# An antibody Fv against a bacterial DUF3224 protein

The starting design was an antibody Fv modelled across the strands and turns of a bacterial DUF3224 domain-containing protein. All structures here are predictions, and the binding changes come from a computer model's assessment of them, with nothing measured.

Target: MGKSEATGTFEVRLTPAESGDGPIGTLSIDKTFQGDLQGTSVGQMLAFRTPVEGSAGYVAMERVTGTLAGRHGSFTLQHNGLMDRGAPSLAVVVVPDSGTDGLSGLTGTMEIIVSPGRHDYCFHYGLPA

Starting design: VH: EVQLVESGGGLVQPGGSLRLSCSASGFTFSNYFMHWVRQVPGKGLVWISFTNWNGGRTAYADSVRGRFIISRDNAKNTLYLEMNNLRGEDTAVYYCARDLPALSDWGQGTLVTVSS VL: DIQLTQSPDSLAVSLGERATINCKSSQSYSTENFGKLVPNWYQQRPGQPPRLLIHWDTRRHSGVPDRFSGSGFGTDFTLTITSLQAEDVAIYYCQQNGIDSMTFGQGTKLEIK

In silico complex, binder last:
Amino acid sequence: MGKSEATGTFEVRLTPAESGDGPIGTLSIDKTFQGDLQGTSVGQMLAFRTPVEGSAGYVAMERVTGTLAGRHGSFTLQHNGLMDRGAPSLAVVVVPDSGTDGLSGLTGTMEIIVSPGRHDYCFHYGLPA
Amino acid sequence: EVQLVESGGGLVQPGGSLRLSCSASGFTFSNYFMHWVRQVPGKGLVWISFTNWNGGRTAYADSVRGRFIISRDNAKNTLYLEMNNLRGEDTAVYYCARDLPALSDWGQGTLVTVSS
Amino acid sequence: DIQLTQSPDSLAVSLGERATINCKSSQSYSTENFGKLVPNWYQQRPGQPPRLLIHWDTRRHSGVPDRFSGSGFGTDFTLTITSLQAEDVAIYYCQQNGIDSMTFGQGTKLEIK
Repeated sequence: MGKSEATGTFEVRLTPAESGDGPIGTLSIDKTFQGDLQGTSVGQMLAFRTPVEGSAGYVAMERVTGTLAGRHGSFTLQHNGLMDRGAPSLAVVVVPDSGTDGLSGLTGTMEIIVSPGRHDYCFHYGLPA
Repeated sequence: EVQLVESGGGLVQPGGSLRLSCSASGFTFSNYFMHWVRQVPGKGLVWISFTNWNGGRTAYADSVRGRFIISRDNAKNTLYLEMNNLRGEDTAVYYCARDLPALSDWGQGTLVTVSS
Repeated sequence: DIQLTQSPDSLAVSLGERATINCKSSQSYSTENFGKLVPNWYQQRPGQPPRLLIHWDTRRHSGVPDRFSGSGFGTDFTLTITSLQAEDVAIYYCQQNGIDSMTFGQGTKLEIK
């Protein structure tokens, strides 16, 4: 099993669900990935924002279809994110056995680096030989 | 290996136009954002413009907006900068650069001199 | 847009000693998307194009010696060069992305004392 790192950027659109009216927000996710991972994703987010500035949480699932290391396929990312008065804690992981086709057996974790006007990623992944 | 080669610089009169090219090789050009950055000889780096991977999103520094046009031809692995209504303050070395995760790869630069 | 101010404008450091270059941002960002400032650092040796040293605040780019390191908090960021070598004579720039823009600091010239 090889260990590798893919870096790049993504553009994201978060769209609130039309029927969501409770205190927990429901949003759809649409991403376009560029760089070492090239592809798109669709997914859903549940989010909750507290009245304390900088304190919020979210969970999400997104299905990525694309190309990584010359291999084409799909896989699923699971997000668990918290912000505690501005201090972030984020885990983004590949759902076990979610890879298909050329990405069958994919494992990994993704770091997301958010700065003004940009979302960068660093994807630490493994693929079977 | 990643290579970026700028061309098209030269001497031009104020009010004139010039088109710069940046030929890319050693990577899948259409996967990356691309930038132009300039540097007046003896001075610091100044960002000029970027384009996303397909040309659908572009942005410009205030000093060049409306005069410069960034574009790309992914079939030819080439980035362009069309420079119009050139002024003396546009005299600089122009670099193209690849964005991943920052400006990770730079060309050697091409000199543009705006002088009468 | 974000403005970056480097200090000092120039410095001279003896071979084998430590050099410290500071970069201060005009703004601090905390976004709903768990973001922060993560400036990058570039080296430009005389007569050469810039070279990426550090990205995302602290991460060394491939092929950069471990004597280069980045750190920062809030609006204050630092490039540190330990065991200074002759080939480190260059101008150093910090850089930060803004919304549909990019900003460089004015540069810091490093010389051998």

Antibody residues carry the prefix H: (heavy) or L: (light) and are numbered sequentially along each chain. Unprefixed residues belong to the target.

The heavy chain covered Thr7 to Glu11 and Thr32 to Gln38, with H:Asn31 and H:Tyr32 against the Gly35 loop. The light chain followed Ile113 to Arg118, and L:Trp56 lay across Thr7, Ile113, Asp120 and Cys122. Salt bridges joined H:Arg57 to Glu11, H:Asp99 to Arg118 and L:Arg59 to Glu111.

## CDR-L1 and the tip of CDR-H3

The first mutant combined L:Ser30Arg and L:Gly35Leu. The serine had no steady contact, and the glycine only grazed Val114. Together the changes made predicted binding much weaker, and the model could not place the antibody reliably. Larger side chains may have disturbed the shape of CDR-L1.

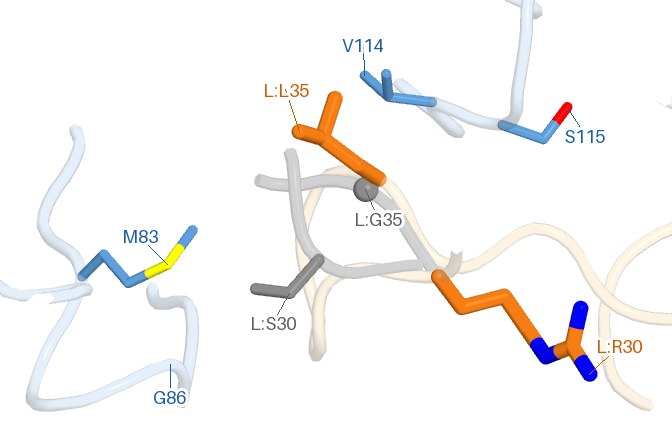
L:Gly35Leu and L:Ser30Arg near Met83, Val114 and Ser115, with old side chains in gray, new ones in orange and target residues in blue. The close-ups each come from a single predicted structure, whose polar contacts are dashed; the text goes by what most predictions agree on, which may be fewer bonds.

Next came H:Leu100Thr with L:Asp57Ser. The leucine had rested on Thr7, Gly8 and Gly35, while the aspartate had no lasting contact. The pair was predicted to benefit binding and was kept. H:Thr100 only brushed Gly8 and Arg118, L:Ser57 stayed clear of the target, and H:Phe33 lost its packing on Thr9. These contacts do not explain the gain.

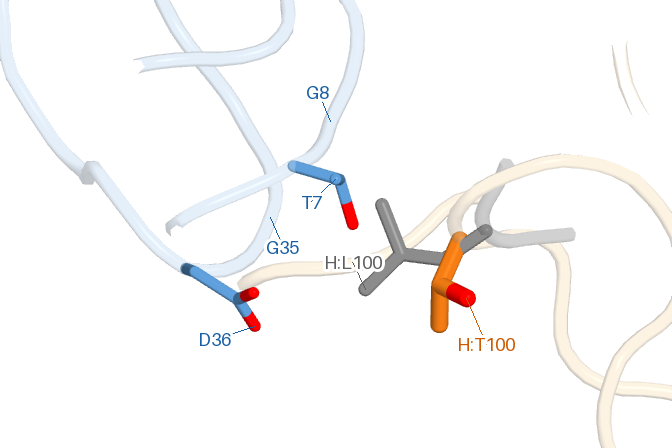
H:Leu100Thr beside Thr7, Gly8, Gly35 and Asp36.

H:Thr100Lys then replaced that lightly engaged threonine. In the model, this mutant performed about like the best design so far, so threonine stayed. The lysine hydrogen-bonded to Thr7 and formed a salt bridge with Asp36, but L:Trp56 slipped off Thr7. The cost of ordering and desolvating a flexible, charged side chain may have offset the new bonds.

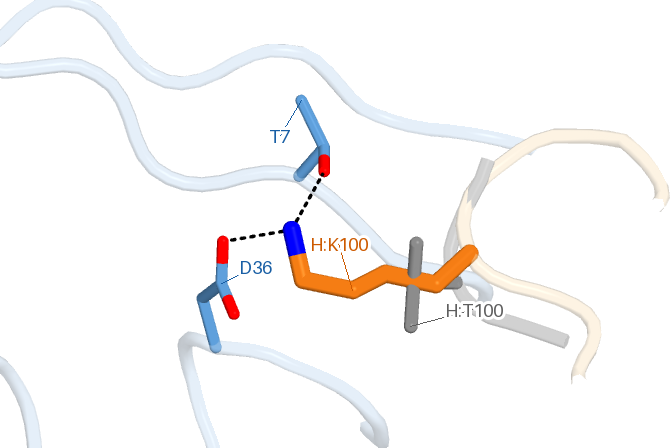
H:Thr100Lys with Thr7 and Asp36.

L:Glu32Asp and L:Leu37Gly altered a glutamate close to the like-charged Glu53 and a leucine lying against Pro116. Computed binding became much weaker, with no dependable pose. Glycine would remove a greasy surface suited to the proline ring and loosen the loop, though the shorter acid could also have contributed.

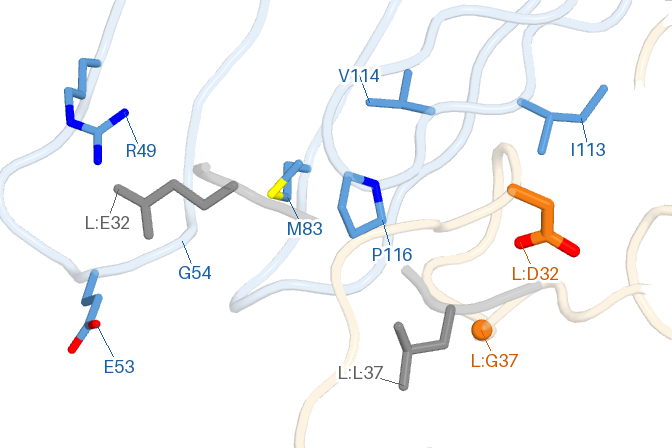
L:Glu32Asp and L:Leu37Gly near Arg49, Glu53 and Pro116.

## The Gly35 loop and the Met83 side

H:Tyr32Trp enlarged a ring that sat on Gly35 and hydrogen-bonded to Asp36. The change was predicted to be detrimental. Tryptophan spread over Thr7, Gly8, Gly35 and Asp36, but the hydrogen bond disappeared and L:Trp56 lost contact with Thr7. A well-placed tyrosine hydroxyl seems to have been worth more than extra surface.

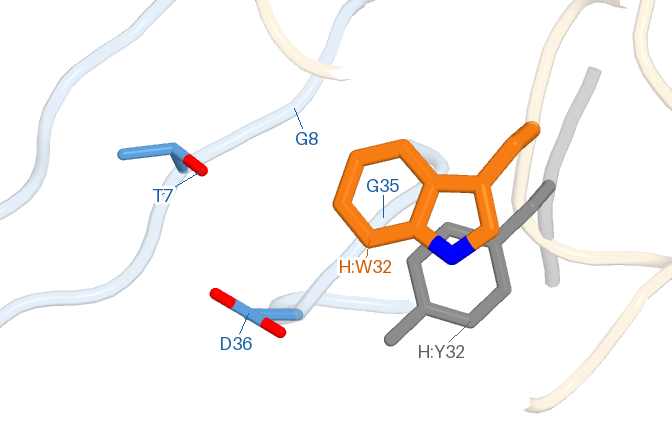
H:Tyr32Trp against Thr7, Gly8, Gly35 and Asp36.

L:Thr31Leu and L:Asn97Met put hydrophobic side chains where polar ones had touched Met83 and Arg118, respectively. This mutant fell far below the best design so far in predicted binding. The pose shifted, bringing L:Leu31 onto Ala56 and L:Met97 onto Ser115 and Pro116. The backbone hydrogen bond between L:Lys36 and Val114 broke, and the new packing apparently could not replace that anchor.

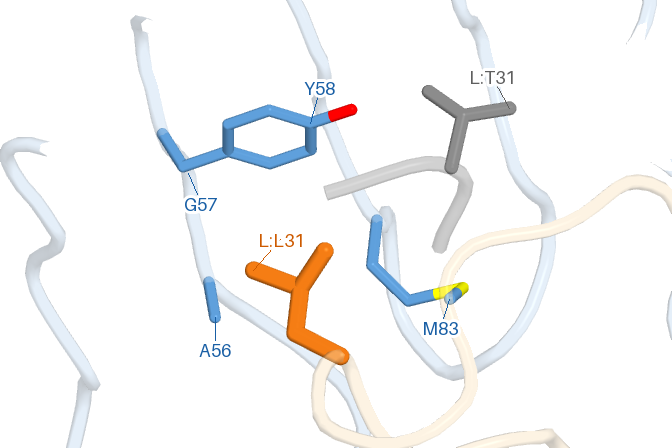
L:Thr31Leu with Ala56, Tyr58 and Met83.

L:Thr31Leu was also paired with L:Lys36Ile, changing both the Met83 contact and the residue whose backbone bonded to Val114. The pair made modelled binding far weaker and left the pose uncertain. Isoleucine can make the same backbone bond, but its branching may have strained the loop. The leucine, shared with the previous mutant, was equally suspect.

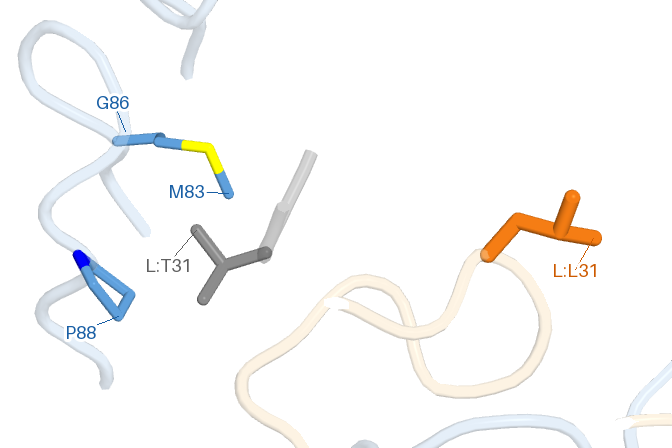
L:Thr31Leu near Met83, Gly86 and Pro88.

L:Thr31Tyr and L:Asn97Tyr revisited the contacts with Met83 and Arg118. They were predicted to harm binding severely, and no reliable complex emerged. Every enlargement at these positions had fared badly, suggesting limited room, although neither position was changed alone.

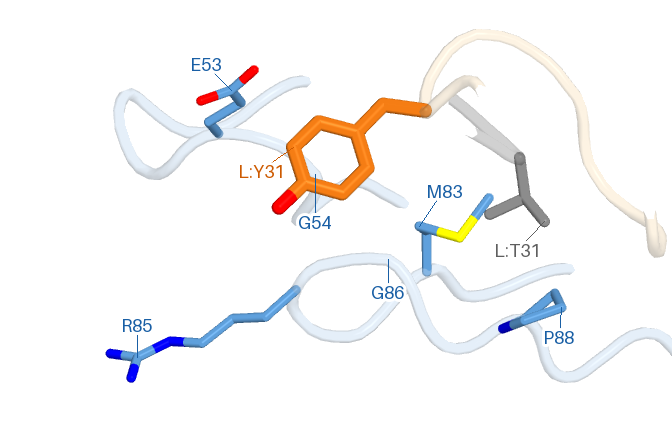
L:Thr31Tyr near Glu53, Met83 and Arg85.

## Around Val114 and the Pro116 turn

L:Phe34Gln was combined with L:Lys36Arg. By now the phenylalanine only skimmed Val114, while the lysine held the backbone bond to it. The mutant outperformed the best design so far in the model and took its place. L:Arg36 preserved the bond, and L:Gln34 lightly touched Val114, Ser115 and Pro116. Elsewhere, H:Thr100 gained a backbone hydrogen bond with Thr7, and L:Trp56 reached Tyr121. A polar residue may have suited this loosely packed spot, but the credit cannot be divided.

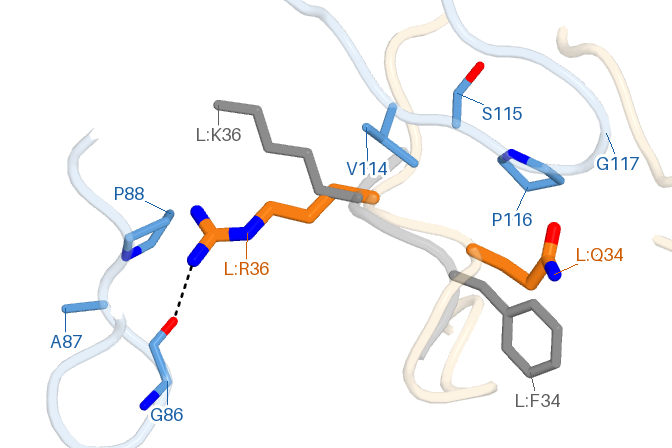
L:Lys36Arg and L:Phe34Gln beside Pro88, Val114, Ser115 and Pro116.

H:Arg57Phe and L:Ile99Arg replaced the salt-bridge partner of Glu11 and an isoleucine resting on Pro116. Predicted binding dropped sharply, and the antibody found no convincing placement. Phenylalanine cannot pair with a carboxylate, so the lost bridge was a plausible cause, though the added arginine may also have hurt.

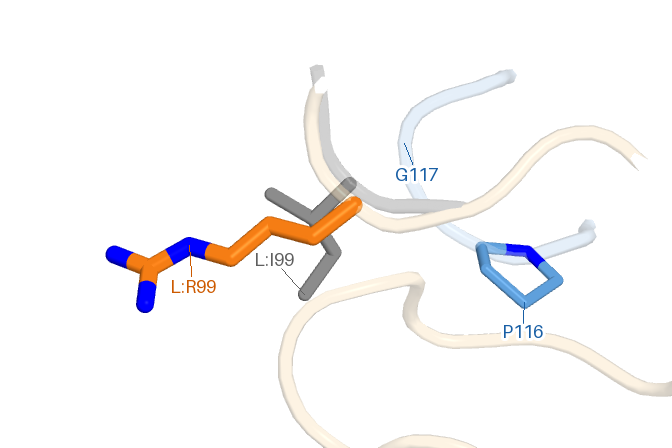
L:Ile99Arg next to Pro116 and Gly117.

L:Gln34Phe restored the original ring, alongside L:Gly98Ser. The glutamine had been in light contact with Val114 to Pro116, and the glycine with Pro116 and Gly117. The combination was computed to be strongly detrimental. In a shifted pose, L:Phe34 met Tyr58 and Met83, and L:Ser98 hydrogen-bonded to the Pro116 backbone. L:Tyr29 left Pro116, and H:Thr100 lost its bond to Thr7. Even a small side chain at L:98 may have pushed the antibody out of position.

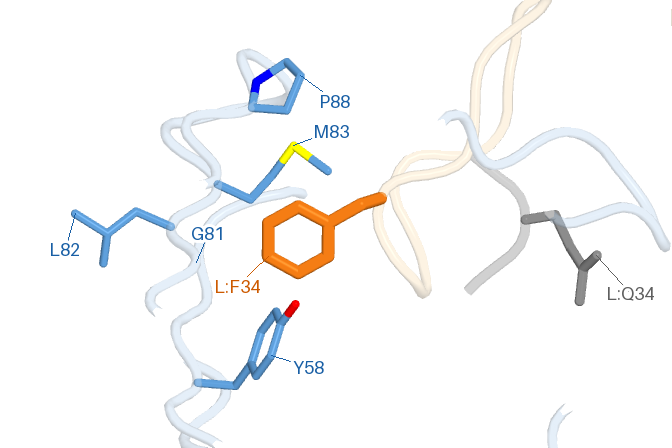
L:Gln34Phe with Tyr58, Leu82 and Met83.

## CDR-H1 and the light-chain contacts across from it

H:Asn31Arg and H:Tyr32Asn changed neighbors on the Gly35 loop. The asparagine had packed against and hydrogen-bonded to Gly35 and Gln38, while the tyrosine covered Gly35 and bonded to Asp36. The mutant was predicted to underperform the best design so far by a wide margin, and its pose was unresolved. A long arginine and a short asparagine probably could not reproduce that close fit.

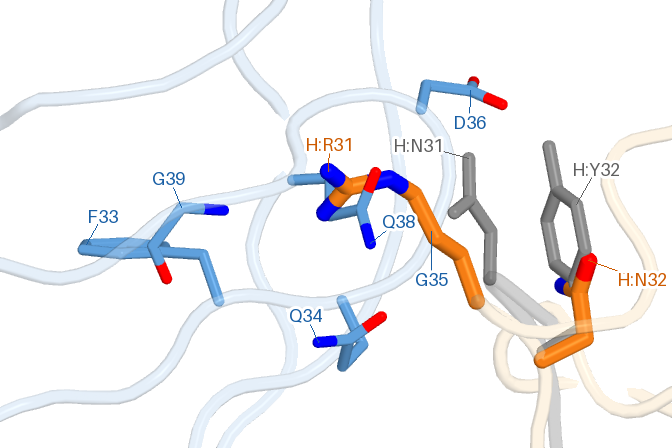
H:Asn31Arg and H:Tyr32Asn near Gly35, Asp36 and Gln38.

H:Asn31Gly removed the same amide from Gly35 and Gln38, while L:Asn97Asp added a charge to the residue touching Arg118. Expected binding became much weaker. L:Asp97 formed a salt bridge with Arg118, but H:Gly31 kept only its backbone bond to Gly35, and H:Trp53 came off Thr32. Since H:Asp99 already paired with Arg118, another acid may have offered little to offset those losses.

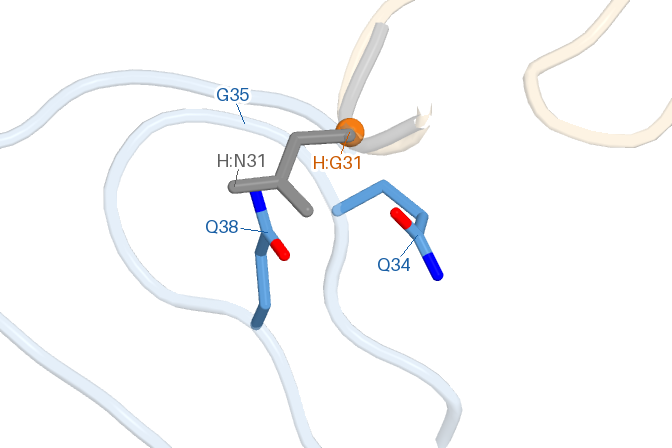
H:Asn31Gly beside Gln34, Gly35 and Gln38.

H:Tyr32Ser took the ring away from Gly35 and Asp36, and L:Val38Tyr enlarged the residue packed against Ile113. The model predicted a large loss of binding and gave no trustworthy pose. Serine was probably too short to reach Asp36, and tyrosine may have crowded a spot that fitted valine.

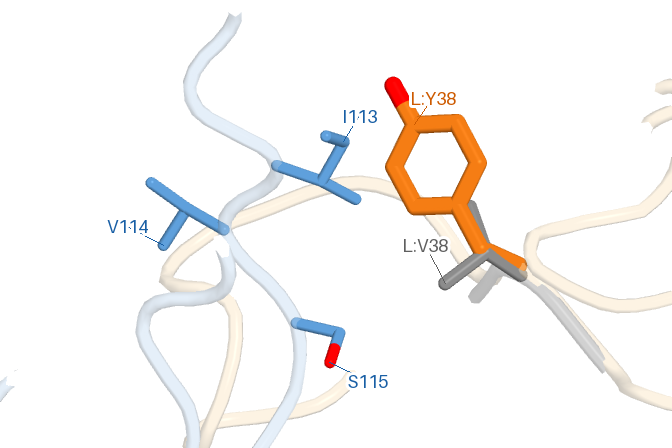
L:Val38Tyr near Ile113, Val114 and Ser115.

H:Phe33Asn replaced a ring that was now only grazing Thr9 and Glu11. This mutant beat the best design so far in predicted binding and was carried forward. The asparagine hydrogen-bonded to Thr9 and packed against Gln34, and H:Thr100 bonded to the Gly8 backbone, although H:Asn31 and H:Trp53 gave up some contact. A small amide likely matched this polar strand surface better than a poorly seated ring.

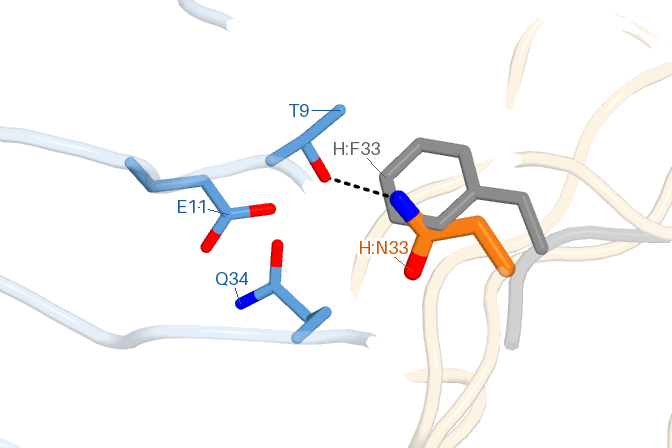
H:Phe33Asn with Thr9, Glu11 and Gln34.

L:Gln34Phe returned, this time with L:Ile99Lys. The glutamine had been skimming Val114 to Pro116, and the isoleucine Pro116 and Gly117. Predicted binding was about the same, and neither change was kept. L:Phe34 settled on Met83 and L:Lys99 on Gly117, while L:Glu32 lost a salt bridge it had made with Arg49. With phenylalanine tolerated here, L:Gly98Ser looked the likelier cause of the earlier large drop.

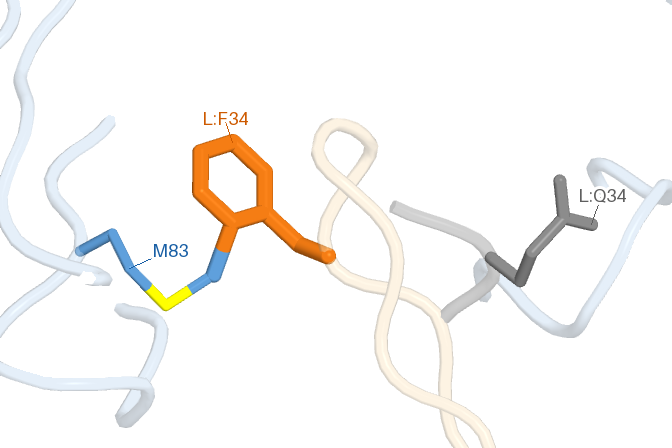
L:Gln34Phe beside Met83.

H:Asn31Asp turned the amide resting on Gln38 into an acid, at the position whose backbone bonded to Gly35. The change was predicted to be detrimental. The aspartate kept both contacts and added a backbone hydrogen bond with Gln38, but H:Thr100 lost its bond to Gly8. A negative charge may have been unwelcome on the loop carrying Asp36.

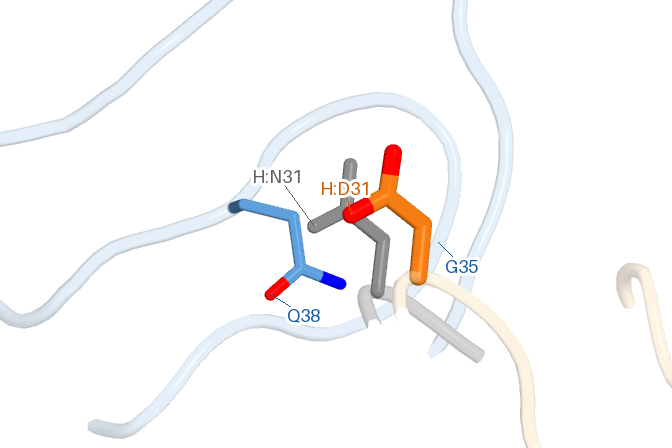
H:Asn31Asp with Gly35 and Gln38.

## The whole interface

The best design overall carried H:Phe33Asn, H:Leu100Thr, L:Phe34Gln, L:Lys36Arg and L:Asp57Ser. It was predicted to bind far better than the start, with a confidently modelled interface.

Final design: VH: EVQLVESGGGLVQPGGSLRLSCSASGFTFSNYNMHWVRQVPGKGLVWISFTNWNGGRTAYADSVRGRFIISRDNAKNTLYLEMNNLRGEDTAVYYCARDTPALSDWGQGTLVTVSS VL: DIQLTQSPDSLAVSLGERATINCKSSQSYSTENQGRLVPNWYQQRPGQPPRLLIHWSTRRHSGVPDRFSGSGFGTDFTLTITSLQAEDVAIYYCQQNGIDSMTFGQGTKLEIK

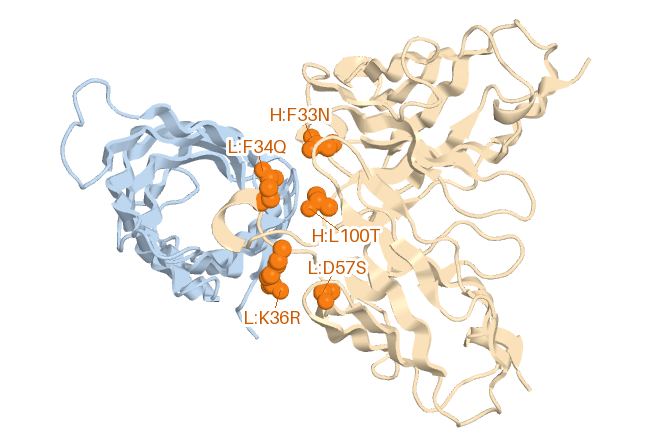
The final complex, with the target in pale blue, the antibody in pale orange and the side chains that differ from the start as orange spheres.

On the heavy-chain side, the predictions favor well-placed polar groups. Single changes give the clearest evidence: a neutral amide at H:31 by Gly35 and Gln38, tyrosine at H:32 to reach Asp36, and asparagine at H:33 for Thr9. Threonine and lysine serve about equally at H:100.

On the light-chain side, the predictions favor keeping the backbone bond from L:36 to Val114, with compact hydrophobic residues at L:37 and L:38 against Pro116 and Ile113. That evidence comes from paired changes. The favored model also retains H:Trp53 on Thr32 and Gln34, L:Trp56 across Ile113 and its neighbors, and salt bridges from H:Arg57, H:Asp99, L:Glu32 and L:Arg59 to Glu11, Arg118, Arg49 and Glu111, respectively.

The predictions argue against an acid at H:31, tryptophan at H:32 and, less certainly, bulk at L:31 and L:97 or replacing the glycines at L:35 and L:98. They favor small adjustments at loosely engaged positions that leave the backbone bonds to Gly35 and Val114 in place.